Engineer: The target is a HAD family hydrolase from the Bacteroidota/Chlorobiota group, possibly a single domain: MIEFEVPGLRKFQLKNLVLDYNGTIAFDGELIPGVEKLLSELSKQLKIYIVTADTFNKVKDFQNLIEAEVHILPPEDQIKLKADFVEILGQDSTVVIGNGANDSKMLKVSALGIAVIGKEGASSKTLQNADIVCNSIEDALNLLLNPKLIIATLRQ

The starting minibinder is: SEEEERARRYVRVARDLLEEMVKDSSHKYYAEPIIELILSLIRDNPGEFKNEEEVEEFARDKMNKWLERFNQ

This is the structural model for those sequences.
Amino acid sequence: MIEFEVPGLRKFQLKNLVLDYNGTIAFDGELIPGVEKLLSELSKQLKIYIVTADTFNKVKDFQNLIEAEVHILPPEDQIKLKADFVEILGQDSTVVIGNGANDSKMLKVSALGIAVIGKEGASSKTLQNADIVCNSIEDALNLLLNPKLIIATLRQ
Amino acid sequence: SEEEERARRYVRVARDLLEEMVKDSSHKYYAEPIIELILSLIRDNPGEFKNEEEVEEFARDKMNKWLERFNQ
Repeated sequence: MIEFEVPGLRKFQLKNLVLDYNGTIAFDGELIPGVEKLLSELSKQLKIYIVTADTFNKVKDFQNLIEAEVHILPPEDQIKLKADFVEILGQDSTVVIGNGANDSKMLKVSALGIAVIGKEGASSKTLQNADIVCNSIEDALNLLLNPKLIIATLRQ
Repeated sequence: SEEEERARRYVRVARDLLEEMVKDSSHKYYAEPIIELILSLIRDNPGEFKNEEEVEEFARDKMNKWLERFNQ
């Protein structure tokens, strides 16, 4: 669990990390360098979930490299299904990282929504729903490892 | 191990319940990933439940809340 309090906002008790795959932790079908090490460190404090439409079968190949639970979603209604996933898991204890339009509701319903621009860009709708916007997945994951940065960014 | 066997037993009981809840539903196709998530929560936390009845109550509550989102 990652615990911190943001003055003027709320106390956070994060237990779960939900990640989109393509455009978030992967580029061109490959895991972005450095992500494996950061996720390994985060897995000591958070249960890590990867939620994907299975547009790249290589996600299964990375299960031994990433300590994460992979969930394959049907191709229809991704926006709703990703949000439903977070709601079933526990909205108030879940941080979400994504970039695409189908992540927009998932970020909105989470306790902490982080949008990553990255090499593929990010949906403007997902940016609008995010609590924090990062230039890279490395920066986003490092925020979770260094919550003082989250406090500094979100304090009111 | 006993913990692994308990987890398998709890998952089986929960799966049977959840599949029965949606068997005649137009939501069955979309329910599969939700079922798998609920089952993973049970599999990973078998110690949170005293018995199979508590497992069924948990699974039913999660699925009912999800199904309610289709009411308009």

Where do they meet?

Analyst: The binder's second and third helices cover the target's helix from Lys80 to Leu89, neighbouring strands carrying Lys47, Tyr49, Glu69, His71 and Leu73, and the loop from Pro74 to Asp77. Every structure and outcome here is computed, with no assay behind it. Each trial mutates the reference, the best design so far.

Engineer: In helix 2, binder Tyr30 packs against target Glu76, Asp77 and Leu81 and hydrogen-bonds to Asp77. Is predicted binding stronger or weaker with Tyr30Lys?

Analyst: Neither; about equal. Lysine forms a salt bridge with Asp77, which may offset the lost ring packing.

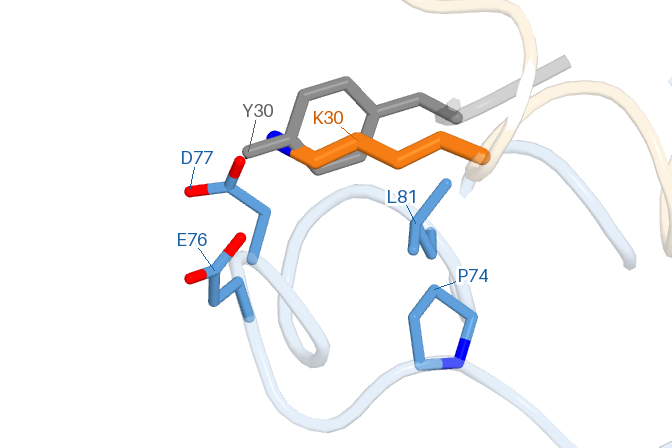
Tyr30Lys near Glu76, Asp77 and Leu81, with the old side chain gray, the new one orange and target residues blue. Here and below, any dashes link polar atoms that lie close in one sampled model; the text goes by what most predictions agree on, which may be fewer bonds.

Engineer: Binder Leu41, in helix 2, only grazes target Tyr49, Ile88 and Leu89. Should Leu41Trp stick better?

Analyst: No, predicted binding is worse. Tryptophan finds no steady contact, and binder Lys62 loses its hydrogen bond to the target's Ile88 backbone, although binder Trp66 and Arg69 gain contacts. The rigid ring probably fits poorly.

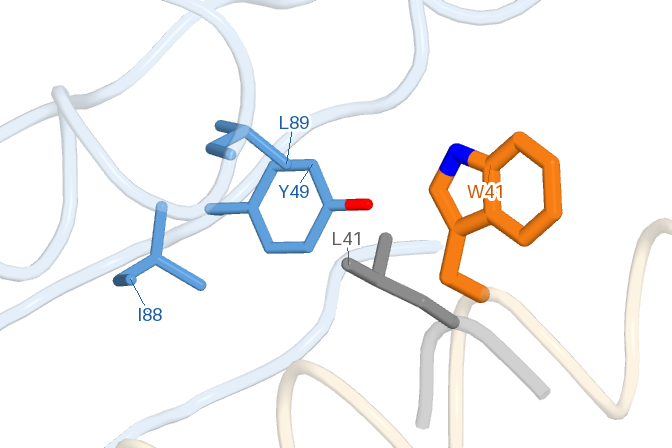
Leu41Trp with target Tyr49, Ile88 and Leu89.

Engineer: Binder Tyr29, in helix 2, rests on target Pro74 and hydrogen-bonds to Glu76. Is Tyr29His likely to reinforce the interaction?

Analyst: No, the prediction leaves it about as is. Histidine keeps neither contact steadily, suggesting that they contribute little.

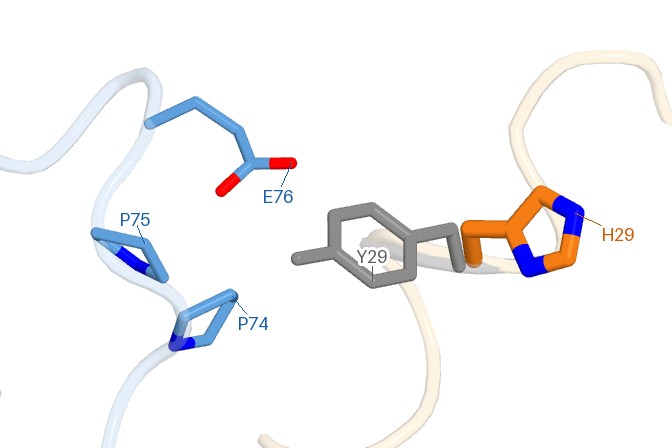
Tyr29His beside target Pro74, Pro75 and Glu76.

Engineer: Binder Ser40, in helix 2, hydrogen-bonds to target Glu69. Is Ser40Met predicted to bind worse than the reference?

Analyst: Yes, far worse. Methionine packs against Tyr49 and Glu69, and binder Arg43 gains a salt bridge to Glu69, but the serine's hydrogen bond is gone. A greasy chain is probably a poor replacement for a small hydroxyl beside a carboxylate.

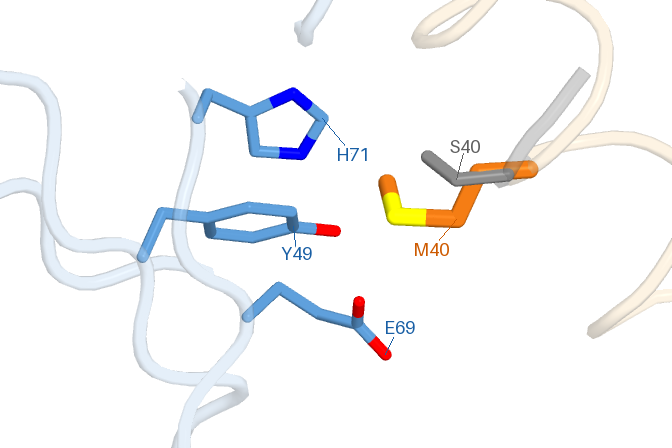
Ser40Met with target Tyr49, Glu69 and His71.

Engineer: Binder Glu36, in helix 2, just brushes target His71. Stronger or weaker in the model with Glu36Gln?

Analyst: About equal. Glutamine makes the same marginal contact, so the charge seems unimportant here.

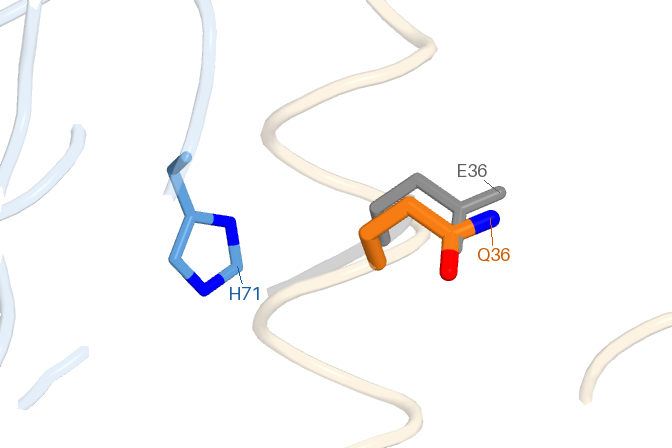
Glu36Gln beside target His71.

Engineer: Back to binder Leu41 and its faint contact with target Tyr49, Ile88 and Leu89. Does Leu41Ile improve predicted binding?

Analyst: No, it stays roughly where it was. Isoleucine packs against Ile88 and Leu89, while binder Tyr30 loses target Leu81. The gain and loss may cancel.

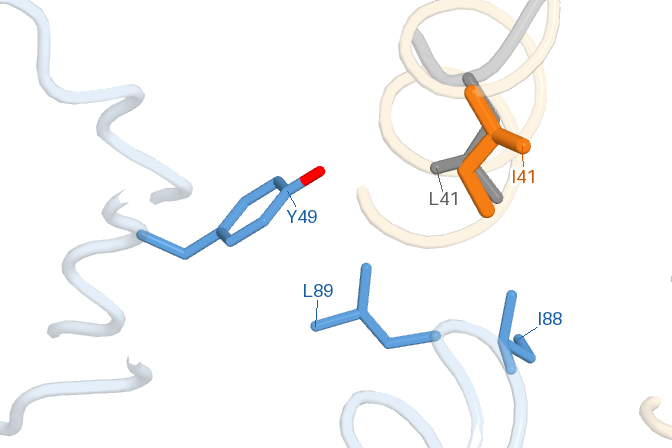
Leu41Ile with target Tyr49, Ile88 and Leu89.

Engineer: At that same loosely packed leucine, is Leu41Met likely to reinforce the interaction?

Analyst: Yes, it is predicted to, and this becomes the reference. Methionine settles against target Leu89. In helix 3, binder Lys65 and Trp66 gain packing on Ile88, and Lys65 hydrogen-bonds to the Glu87 backbone, while binder Leu37 loses His71. A flexible, unbranched chain may let both helices sit better against the end of the target helix.

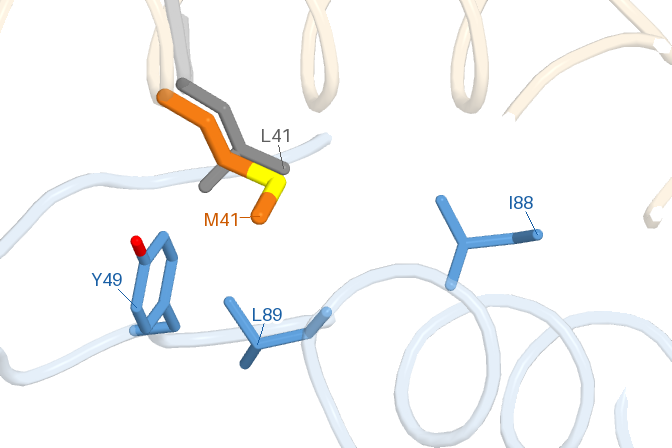
Leu41Met with target Tyr49, Ile88 and Leu89.

Engineer: Binder Met41 now lies against target Leu89. Is Met41Tyr expected to bind worse?

Analyst: Yes, far worse, so methionine stays. Tyrosine has no steady contact, and binder Lys65 loses its bond to the Glu87 backbone. Together with tryptophan, this suggests that the spot accommodates aliphatic chains better than large rings.

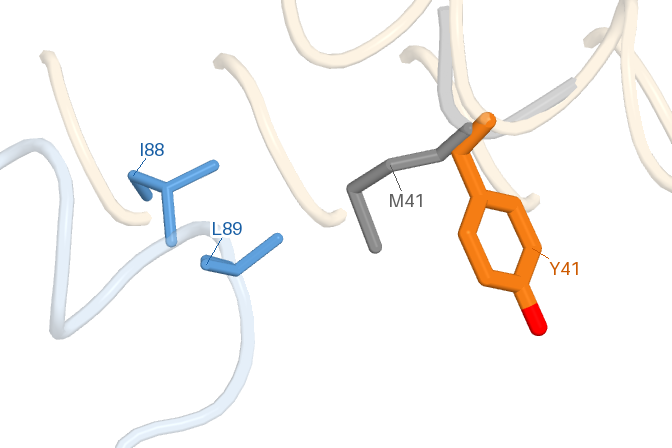
Met41Tyr with target Ile88 and Leu89.

Engineer: Binder Leu37, in helix 2, nestles among target Tyr49, Phe85, Ile88 and Leu89. Which way does the prediction go for Leu37Phe?

Analyst: Far weaker. Phenylalanine keeps Phe85 and Ile88 but trades Tyr49 and Leu89 for His71 and Leu73. Binder Tyr30 and Lys65 also lose packing. Leucine's shape apparently matches this hydrophobic patch, and the ring may displace its neighbours.

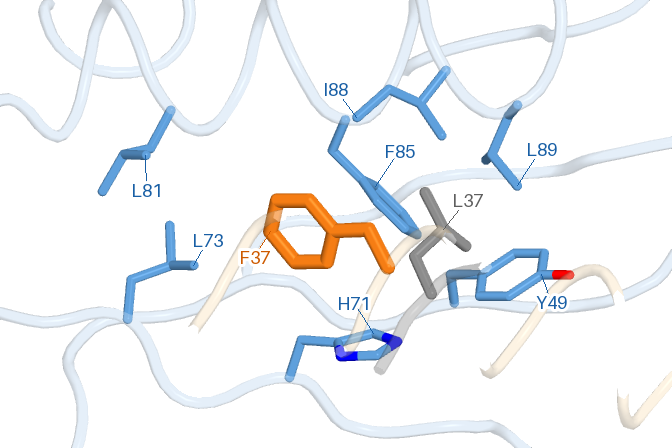
Leu37Phe among target Tyr49, His71, Leu73, Phe85, Ile88 and Leu89.

Engineer: Binder Ser40 still hydrogen-bonds to target Glu69. Should Ser40Asp stick better?

Analyst: No, predicted binding gets worse. Aspartate hydrogen-bonds to His71 but presses its negative charge against Glu69, which probably repels it. Binder Lys65 also loses its Glu87 and Ile88 contacts. Both replacements give up serine's bond to Glu69.

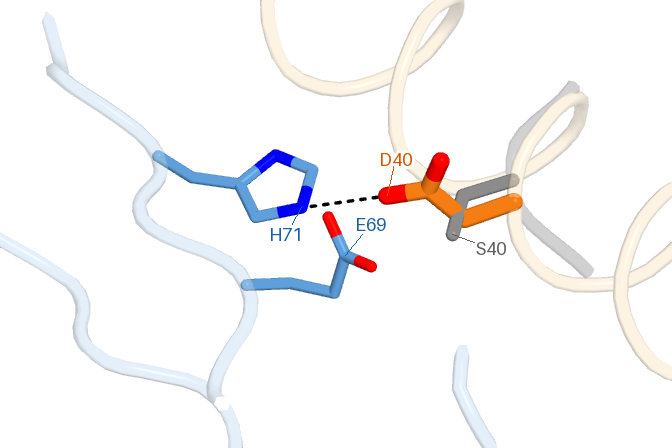
Ser40Asp with target Glu69 and His71.

Engineer: Binder Arg69, in helix 3, forms salt bridges with target Asp84 and Glu87, packs against Glu87 and sits near positively charged Lys105. Is Arg69Trp likely to reinforce the interaction?

Analyst: No, little change is predicted. Tryptophan packs against Glu87 and Ile88, with a backbone hydrogen bond to Lys80, while binder Lys65 loses its contacts. New packing and relief of charge repulsion may compensate for the salt bridges.

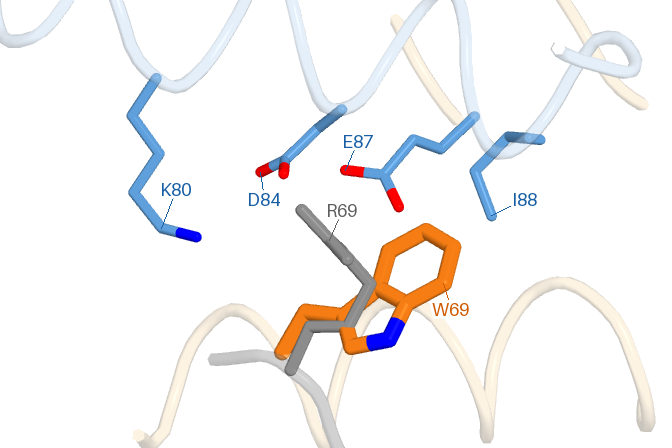
Arg69Trp with target Lys80, Asp84, Glu87 and Ile88.

Engineer: Binder Pro33, in helix 2, rests on target Leu73 and Pro74. Does Pro33Trp bind worse in the model?

Analyst: Yes, it binds worse. Tryptophan keeps both contacts and adds Leu81 and Phe85, but binder Lys65 loses Glu87 and Ile88. Such a large ring, reaching toward the target helix, may nudge the binder out of position.

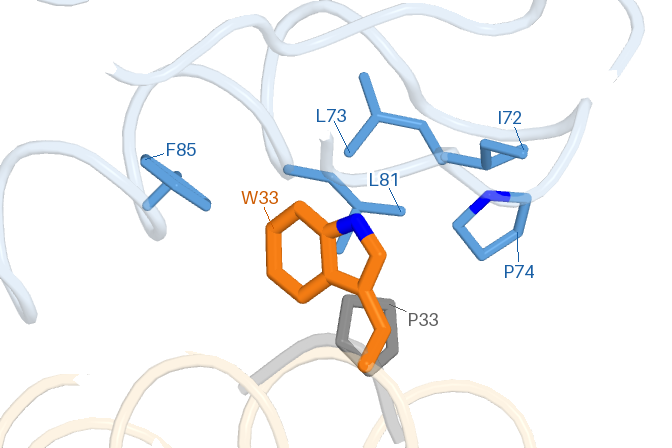
Pro33Trp with target Leu73, Pro74, Leu81 and Phe85.

Engineer: Binder Ile34, in helix 2, touches target Asp84 and Ile88. Is Ile34Phe predicted to be stronger or weaker?

Analyst: Stronger, and it joins Met41 in the reference. The ring packs against Leu81, Asp84 and Phe85, and binder Lys65 gains a salt bridge with Glu87. Phenylalanine probably covers hydrophobic surface that isoleucine cannot reach.

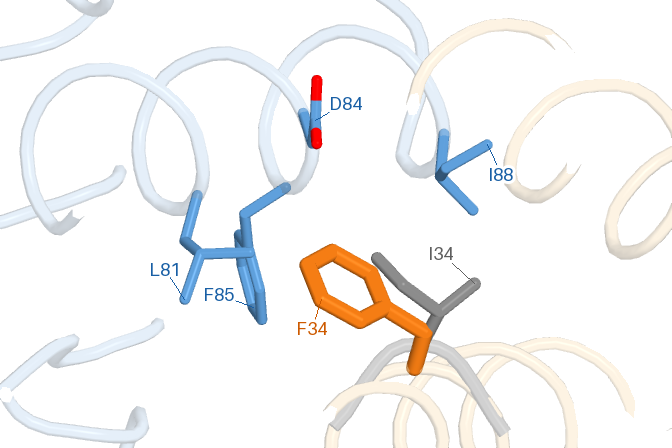
Ile34Phe with target Leu81, Asp84, Phe85 and Ile88.

Engineer: Binder Lys65 packs against target Glu87 and Ile88, and holds Glu87 by a salt bridge and a bond to its backbone. Should Lys65Arg stick better?

Analyst: No, predicted binding is roughly unchanged. Arginine retains only the salt bridge, so the other contacts may matter little on their own.

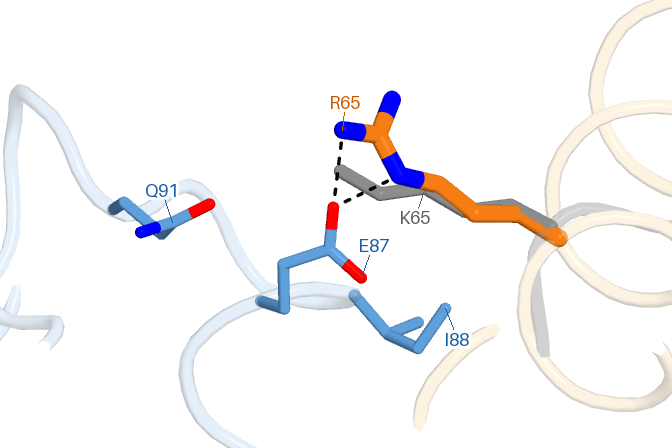
Lys65Arg with target Glu87, Ile88 and Gln91.

Engineer: Binder Asp44, in helix 2, forms a salt bridge with target Lys47 but lies near negatively charged Glu69. Is Asp44Lys likely to reinforce the interaction?

Analyst: No, the prediction is that it undermines it. Lysine packs against Glu69 and makes its salt bridge there instead. The contacts don't settle why that is worse, though a positive charge near Lys47 may be unwelcome.

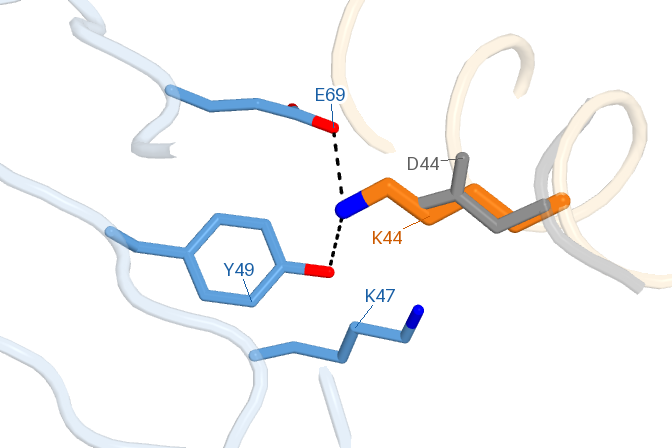
Asp44Lys with target Lys47, Tyr49 and Glu69.

Engineer: In this reference, binder Pro33 rests on target Leu73. Is Pro33Phe expected to bind worse?

Analyst: No, about the same. Phenylalanine touches Ile72, Leu73 and Pro74. Binder Tyr30, Phe34 and Phe70 gain contacts, while Leu37 and Lys65 lose some. Unlike tryptophan, this ring stays off Leu81 and Phe85, which may be why it is tolerated.

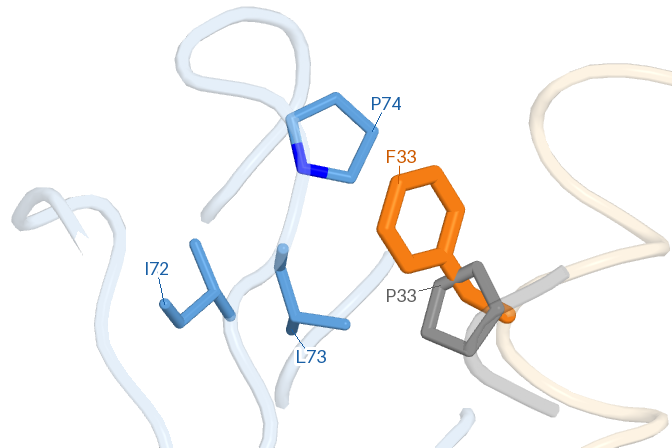
Pro33Phe with target Ile72, Leu73 and Pro74.

Engineer: Binder Asp44 still pairs with target Lys47, close to Glu69. Stronger or weaker in the model with Asp44Asn?

Analyst: Neither. Asparagine gives up the salt bridge and hydrogen-bonds to Glu69, while binder Lys65 loses its own salt bridge. Turning repulsion into a hydrogen bond may balance the losses, so the Lys47 pairing looks dispensable.

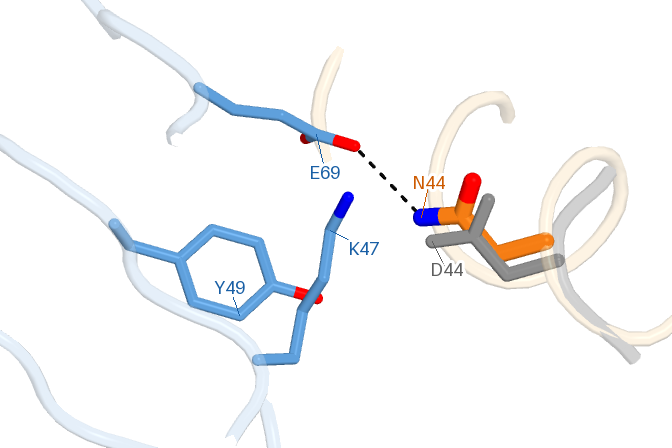
Asp44Asn with target Lys47, Tyr49 and Glu69.

Engineer: Binder Lys62, in helix 3, packs against target Ile88 and hydrogen-bonds to its backbone. Should Lys62Arg stick better?

Analyst: No, predicted binding is worse. Arginine keeps both contacts, but binder Lys65 loses its bonds to Glu87, and binder Arg69 comes near positively charged target Lys80. The broader tip may shift helix 3, though similar changes are tolerated in other trials, so the cause is unclear.

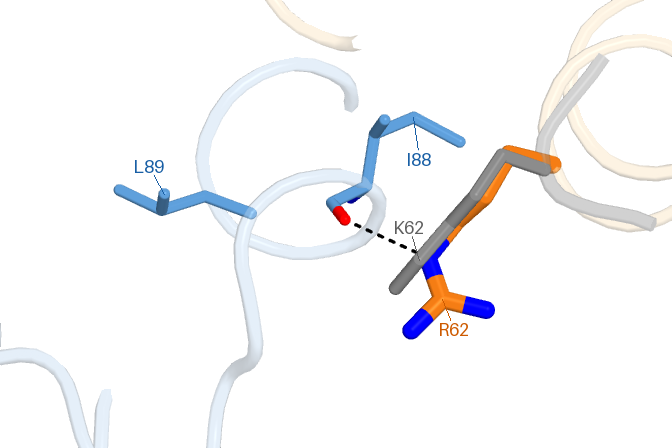
Lys62Arg with target Ile88 and Leu89.

Engineer: Binder Phe70, in helix 3, only skims target Lys80. Is Phe70Met likely to reinforce the interaction?

Analyst: Yes, the prediction improves, and the mutation is kept. Methionine packs against Leu81, and binder Tyr29 gains packing and a hydrogen bond with Glu76, although binder Arg69 approaches the like charge of Lys80. The flexible chain probably reaches a hydrophobic partner that the ring misses.

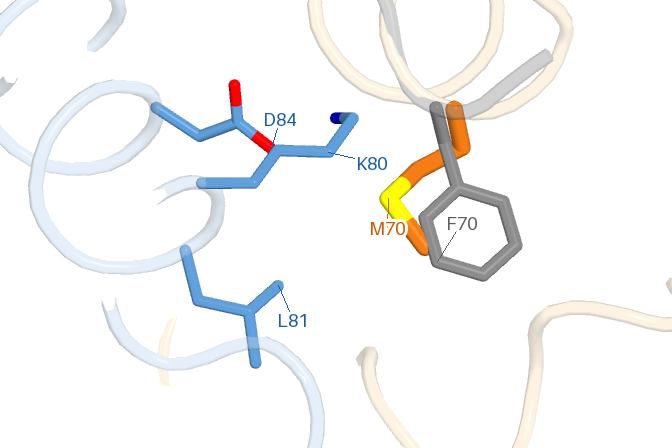
Phe70Met with target Lys80, Leu81 and Asp84.

Engineer: Which design comes out best overall?

Analyst: The one combining Ile34Phe, Leu41Met and Phe70Met. It is predicted to bind far better than the start, with a confidently modelled interface: SEEEERARRYVRVARDLLEEMVKDSSHKYYAEPFIELILSMIRDNPGEFKNEEEVEEFARDKMNKWLERMNQ

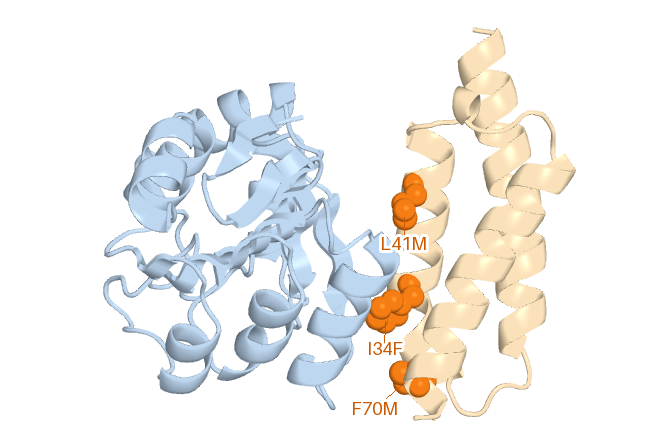
The final complex, with the target pale blue, the binder pale orange and side chains that differ from the start as orange spheres.

Engineer: So what does this target want from a binder?

Analyst: The predictions favor well-fitted hydrophobic packing along the target's Leu81, Phe85, Ile88 and Leu89. On the binder, that means phenylalanine at 34, leucine at 37, and flexible methionines at 41 and 70. Trp66 also lies against target Asp84 and Ile88, though no trial tests it.

Around that core, they favor a small hydroxyl at binder position 40 for target Glu69, and lysine at 62 for the Ile88 backbone. Aspartate or asparagine serves at 44, and lysine or arginine at 65, facing target Glu87. Binder positions 29, 30, 36 and 69 each tolerate the one replacement tried.

The predictions argue against large rings at binder positions 37 and 41, tryptophan at 33, methionine or aspartate at 40, lysine at 44 and arginine at 62. Extra contacts alone are no guarantee: the favored side chains pick up nearby hydrophobic surface while largely preserving the rest of the interface.